# A nanobody against the helix and adjoining loop of SpoVG

A helix rich in alanine poses an awkward chemical problem: its small nonpolar side chains offer little to grip, and here they lay among charged lysine, arginine and glutamate residues. Such a helix, with a neighboring loop and strand, formed the site for a nanobody (VHH) on septation protein SpoVG from Eubacteriales. Nothing was measured in the laboratory; both the structures and the effect of each substitution were computed predictions.

Target sequence: MEIISVKITSVFETGAVKAKANAVLGRFGVRGIKVCEGKSGLFVAMPSYKSAKGKYIDIFFPMDKEAKEELAGAVLRAYAEKQAENAAAAALAGQEPG

Starting nanobody: EVKLVESGGGLVQPGGSLRLSCAASGRTSGILFTGWYRQTPGKQRDLVAGILSDGDTFYGDSVKGRFTISRDNTKNTVYLQMNSLKPEDTAVYYCAALSIGRKGTTAYWYWGQGTQVTVSS

A model of the two together, with the target as the first chain:
């Protein structure tokens, strides 16, 4: 799997979901990737739907440890870059994320 | 796994300068972003300045042109040079770093304890 790009589309200051992201993987686009705050830090949650039983089912997901680490690393790096970009955007436009 | 120790805060007259230091120890190789944040009572914590692992720097609107963030890789220390200080800059300043863990699947925020900057006549 080749990760072409990751874009943070939303950032949230409150709640467990801290950001949403889209990724381009080879010739495919994936929406609905999330950066979430858990007990052990920020982690990456895959796009999912809620089953009739109330259970979340991943729609798109890495099949091995290396793929999981590569995708999560790319998303978390994009999240770090977005933190700096938001400061610059706020300086220019007075815009707050959220 | 990362410890941040802040120094350099204090009381200064308007127009004065201060330099804040944020010394990082522990596993610093995973740091993706280091930033200075400030908070006044009753308000949310705001990013003042940030530096990415590649060296790119960013500034909030109210401090651009007056504050400079820099990094000394030999000392694992990030500095905030604050010039032309105004009463509005009065706040508790926090250093924070976002670091990716060894497995690469989780990232962690690490925060300093904060240092008070007071700009007053």
């Amino acid at each position: 799997m080749e990760i072409i790009s990751v874009k943070i589309t939303s950032v949230f200051e409150t709640g467990a979901v801290k950001a949403k992201a889209n990724a381009v993987l080879g010739r495919f686009g994936v929406r609905g990737i999330k950066v979430c705050e858990g007990k052990s830090g920020l982690f990456v949650a895959m796009p999912s739907y809620k089953s009739a039983k109330g259970k979340y089912i991943d729609i798109f997901f890495p099949m091995d440890k290396e793929a999981k680490e590569e995708l999560a690393g790319a998303v978390l790096r994009a999240y770090a870059e977005k933190q700096a970009e938001n400061a610059a955007a706020a300086a220019l436009a007075g815009q707050e994320p959220g | 796994e990362v410890k941040l120790v802040e120094s350099g805060g204090g009381l200064v007259q308007p127009g004065g300068s201060l330099r804040l230091s944020c010394a990082a120890s522990g596993r610093t190789s995973g740091i993706l972003f280091t930033g200075w944040y400030r908070q006044t009572p009753g308000k949310q914590r705001d990013l003042v300045a940030g530096i990415l692992s590649d060296g790119d720097t960013f500034y909030g609107d109210s401090v651009k042109g007056r504050f400079t963030i820099s990094r000394d890789n030999t000392k694992n220390t990030v500095y905030l040079q604050m010039n032309s200080l105004k009463p509005e800059d009065t706040a508790v300043y926090y250093c924070a770093a976002l670091s990716i863990g060894r497995k690469g699947t989780t990232a962690y925020w690490y925060w300093g304890q904060g240092t008070q900057v007071t700009v007053s006549s």

Residues were numbered sequentially along each chain, without an antibody numbering scheme. Each mutant was made from the best design so far, the incumbent, and compared with it.

In the starting model, the binder's three variable loops, CDR1, CDR2 and CDR3, all met the target helix. Binder residues Leu32, Leu52, Leu98 and Ile100 gathered along the stretch from target Leu76 to Glu81. CDR3 also reached the target's loop and strand, where binder Ala107 formed a main-chain hydrogen bond with target Leu42.

## Side chains of CDR1 and CDR3

Phe33→Ile, in CDR1, was predicted to weaken binding. The phenylalanine had only grazed target Ala80 and Gln83, and the mutant could not be placed reliably on the target. Isoleucine is also nonpolar, but it branches next to the backbone, a shape that may have fitted poorly here. The starting design remained the incumbent.

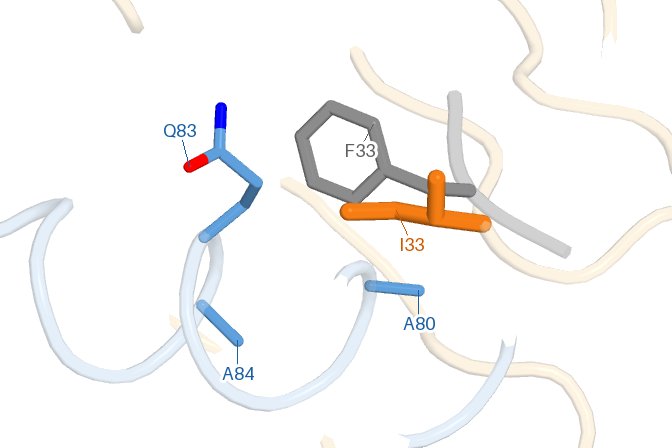
Phe33→Ile is shown near target Ala80, Gln83 and Ala84, with the old side chain in gray, the new one in orange and target residues in blue. Each close-up shows one of several predicted models, with close polar atoms joined by dashes; the description keeps to bonds found in a majority of the models.

In CDR3, Thr106→Tyr was predicted to be deleterious and was set aside. Threonine had rested against Gly41 in the target loop, whereas the mutant had no dependable binding geometry. A large aromatic ring may have been hard to accommodate so near the target's backbone.

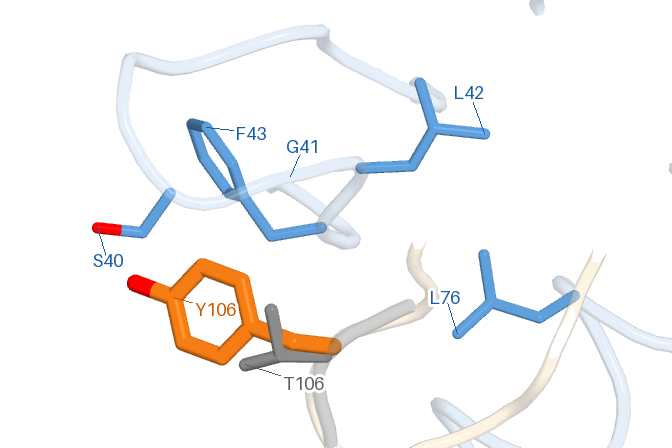
Thr106→Tyr is shown with target Ser40, Gly41, Leu42, Phe43 and Leu76.

The neighboring substitution, Thr105→Lys, was predicted to destabilize the complex severely. Threonine had lain against target Lys68, Glu69 and Ala72, and its replacement left the binder's position uncertain. Lysine might in principle have paired with Glu69, but its length, or repulsion from Lys68, plausibly mattered more. Thr105 was retained.

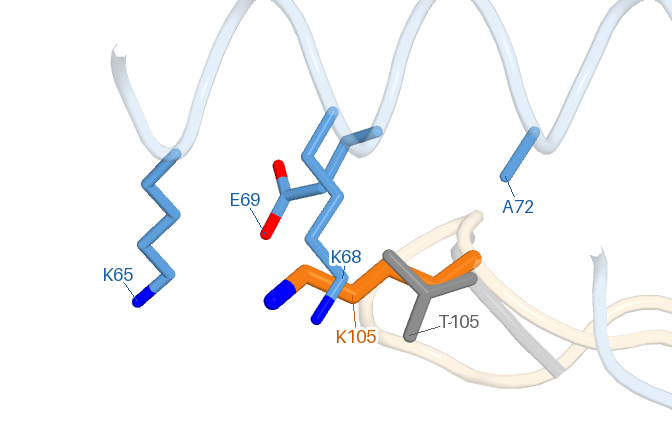
The Thr105→Lys mutant is laid onto the earlier design's pose, beside target Lys65, Lys68, Glu69 and Ala72.

## CDR2 and CDR1 on the helix face

With Phe58→His in CDR2, predicted binding was improved. Phenylalanine had contacted target Ala84; histidine kept that contact and also met Glu85. Its ring is flat like that of phenylalanine but polar, which probably suited the boundary between a methyl group and a carboxylate. This mutant became the incumbent.

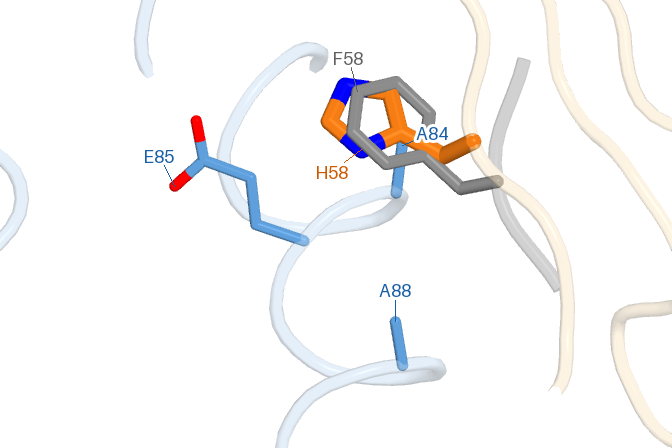
Phe58→His is shown with target Ala84, Glu85 and Ala88.

Phe33→Leu was predicted to strengthen binding. In the incumbent carrying His58, the binder's Phe33 lay against target Ala84, whereas leucine settled against Ala80, which other binder leucines had surrounded in the starting model. Leucine branches one carbon farther from the backbone than isoleucine, so the opposite outcomes of these isomers suggested that shape mattered as well as hydrophobicity. Leu33 was carried forward with His58.

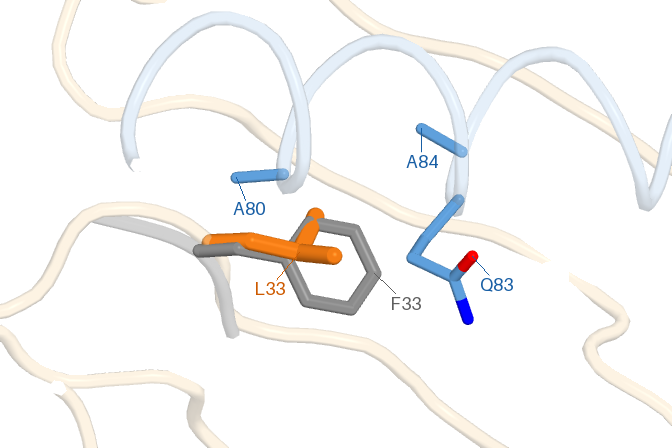
Phe33→Leu is shown with target Ala80, Gln83 and Ala84.

At the same position, Leu33→Arg was predicted to be very harmful. Leucine had covered target Ala80, but no credible arrangement of the complex emerged with arginine. An alanine methyl group offers nothing to replace the water around a guanidinium group, so burying the charge was a likely cost. The leucine stayed.

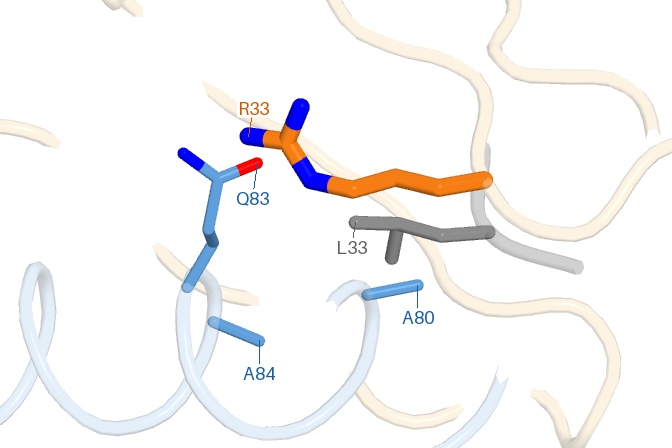
Leu33→Arg is shown with target Ala80, Gln83 and Ala84.

## Binder positions 104 and 33 along the helix

Gly104→Thr, in CDR3, reduced predicted binding and was not kept. Glycine had made only glancing contact with target Glu69, Ala72 and Gly73. Threonine held no consistent contact with the target, and binder Thr106 lost its contact with target Gly41. The added side chain may therefore have shifted the surrounding CDR3 loop.

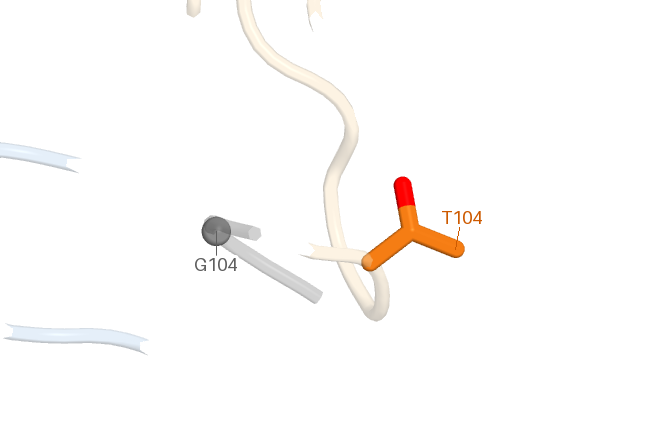
Gly104→Thr is shown with the old binder laid onto the new pose and no target residue near enough to draw.

Gly104→Ser was predicted to destabilize the complex, leaving the incumbent in place. Serine also exchanged glycine's light touch on the helix for no lasting contact. Because serine is small and unbranched, threonine's branching alone could not explain both results. The loop may have depended on a backbone conformation, or a close approach to the helix, that glycine allows most easily.

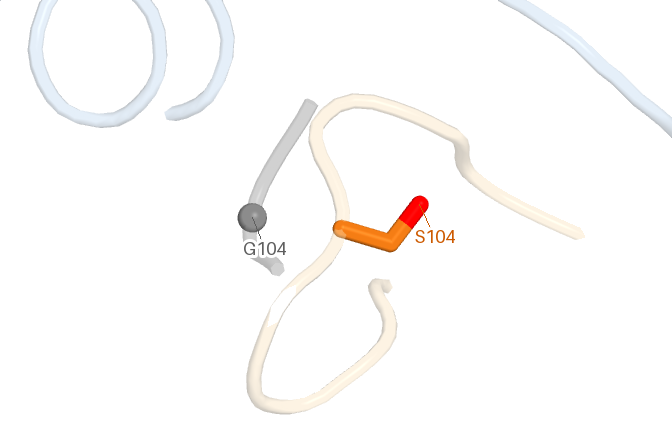
Gly104→Ser is shown with no target residue near enough to draw.

Back in CDR1, Leu33→Asp was predicted to weaken binding greatly and was discarded. Where leucine had sat against target Ala80, aspartate left the complex without a well-defined structure. Charges of both signs had now fared very badly at this position, which pointed to the cost of placing any charged group against this nonpolar patch.

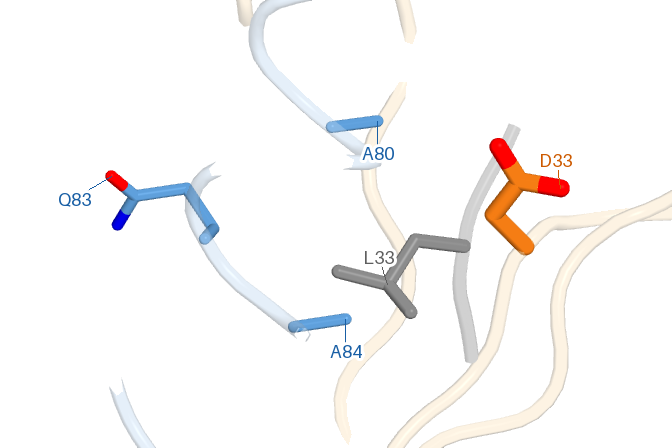
The Leu33→Asp mutant is laid onto the earlier design's pose, beside target Ala80, Gln83 and Ala84.

## CDR3 between the target's loop and helix

Tyr108→Arg was predicted to be beneficial. Tyrosine had hydrogen-bonded to the backbone of target Ser40 and leaned on Ser40 and Gly41. Arginine preserved the bond and the packing at Ser40, although both it and binder Thr106 ceased to pack against Gly41. These contacts did not explain the gain, though a flexible, well-hydrated hydrogen-bond donor may have suited this polar loop. Arg108 joined Leu33 and His58 in the incumbent.

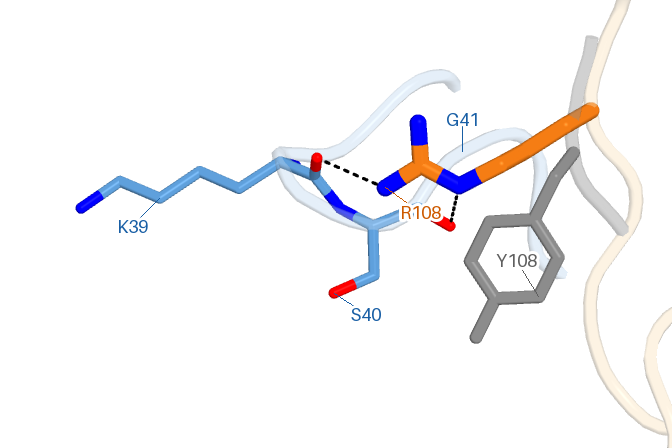
Tyr108→Arg is shown with target Lys39, Ser40 and Gly41.

For Gly104→Leu, predicted binding was reduced. In place of glycine's faint contacts, leucine pressed against target Glu69 and formed a main-chain hydrogen bond with target Gly73. The added interactions apparently did not repay the loss of glycine's compactness or flexibility, in keeping with the serine and threonine mutants. The incumbent was unchanged.

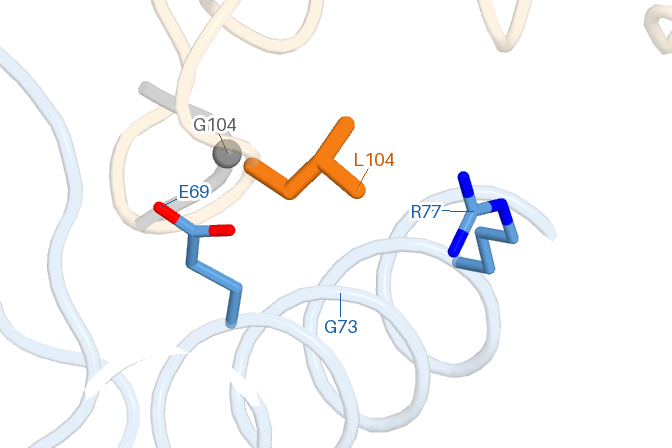
Gly104→Leu is shown with target Glu69, Gly73 and Arg77.

Ala107→Leu was predicted to be harmful. Leucine retained alanine's main-chain hydrogen bond to target Leu42 and its contact with Leu76, and added packing against Leu42 and Tyr79. Binder Gly104 also gained a main-chain hydrogen bond to target Gly73. Elsewhere, however, binder Leu32 drew away from target Leu76, and binder Leu33 and Leu52 both lost their hold on target Ala80. The larger side chain seemed to act as a wedge, gaining local contact at the expense of CDR1 and CDR2. Alanine was kept.

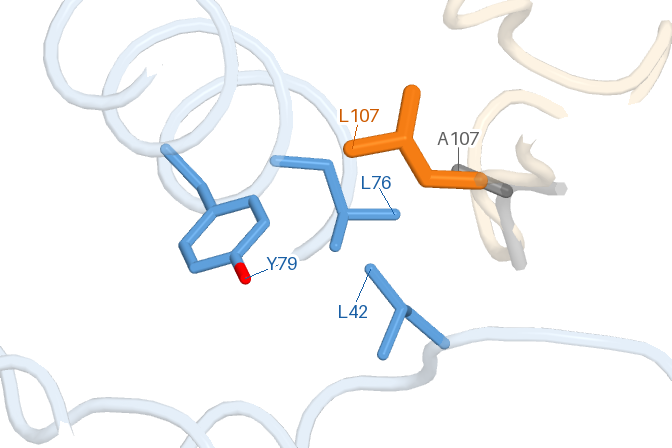
Ala107→Leu is shown with target Leu42, Leu76 and Tyr79.

## Polar borders of the helix and loop

In CDR1, Leu32→Glu was predicted to weaken binding and was not adopted. Leucine had spanned target Leu76, Arg77 and Ala80; glutamate still met Arg77 and Ala80 but no longer Leu76. New contacts appeared between binder Ile100 and target Arg77 and between binder Trp111 and target Glu96, along with a main-chain hydrogen bond between binder Gly104 and target Gly73. Neither these nor the nearby positive charge of Arg77 seemed to compensate for the lost nonpolar packing.

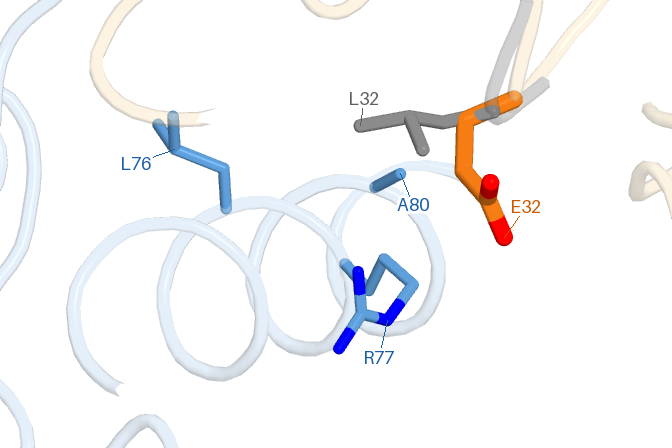
Leu32→Glu is shown with target Leu76, Arg77 and Ala80.

Arg108→Ile was predicted to be deleterious. Arginine's packing and hydrogen bond at target Ser40 disappeared, and isoleucine merely brushed Ser40 and Gly41. Tyrosine and arginine both have long side chains that can donate a hydrogen bond, so isoleucine probably lacked the reach and polarity for this loop. Arg108 remained.

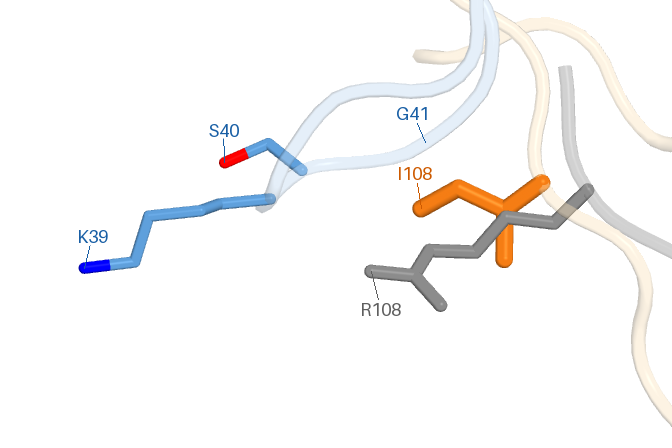
Arg108→Ile is shown with target Lys39, Ser40 and Gly41.

The substitution Gly104→Val was predicted to destabilize the complex. Valine rested on target Glu69, where glycine had only skimmed Glu69, Ala72 and Gly73. Polar and nonpolar replacements had thus all fallen short, whether or not they touched the target, which supported the inference that this position was best served by having no side chain. Glycine was retained.

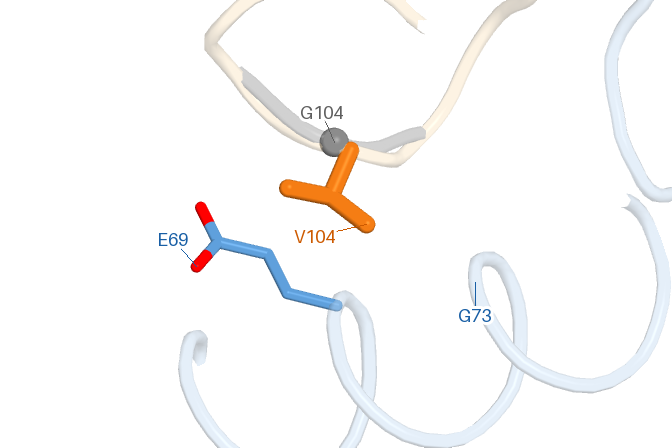
Gly104→Val is shown with target Glu69 and Gly73.

With Leu32→Asp, predicted binding was sharply reduced, and the incumbent stood. Leucine had covered target Leu76, Arg77 and Ala80, but the mutant's placement was too uncertain for contacts to be assigned. Aspartate carries the same charge as glutamate with one fewer methylene group, so it may have preserved even less of leucine's packing.

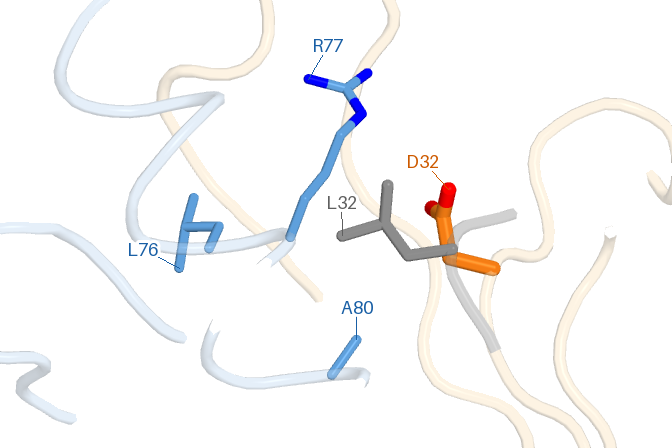
Leu32→Asp is shown with target Leu76, Arg77 and Ala80.

## The interface as a whole

The best design of the series carried Phe33→Leu, Phe58→His and Tyr108→Arg. Its predicted binding was greatly improved over that of the starting nanobody, and its interface was modelled with confidence.

Final nanobody: EVKLVESGGGLVQPGGSLRLSCAASGRTSGILLTGWYRQTPGKQRDLVAGILSDGDTHYGDSVKGRFTISRDNTKNTVYLQMNSLKPEDTAVYYCAALSIGRKGTTARWYWGQGTQVTVSS

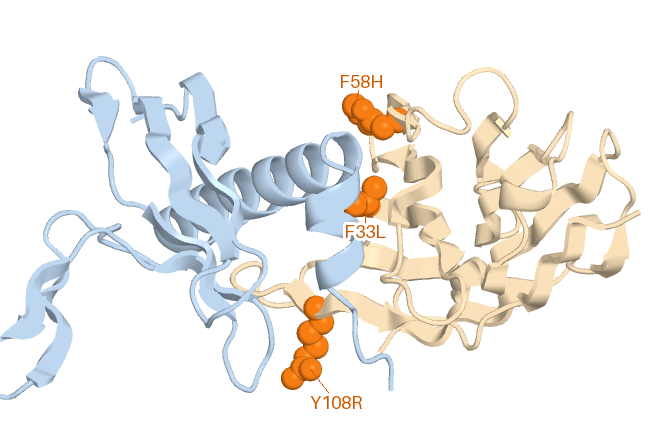
The whole final complex is shown with the target in pale blue, the binder in pale orange and the side chains that differ from the start as orange spheres.

The predictions favored a binder that covered the target helix from Leu76 to Ala87 with mostly aliphatic side chains. Binder Leu32, Leu33, Leu52 and Leu98 converged on target Ala80, flanked by Ile100 on target Leu76, Trp109 on target Gln83 and framework Leu47 on target Ala84 and Ala87. Of these binder positions, only 32 and 33 were varied, and leucine was preferred at both.

At the borders, the predictions favored polar side chains: histidine at binder position 58, where target Ala84 adjoined Glu85, and arginine at 108, within reach of the backbone of target Ser40. The preceding stretch of CDR3 fared best with its small residues, Gly104, Thr105, Thr106 and Ala107, with the alanine's backbone bonded to target Leu42.

The changes to avoid, by these predictions, were charge of either sign or isoleucine at binder position 33, an acidic residue at 32, added bulk from 104 to 107, and a shorter nonpolar side chain at 108. Extra local contacts were no assurance of better predicted binding, particularly when they came at the expense of leucine packing on the helix.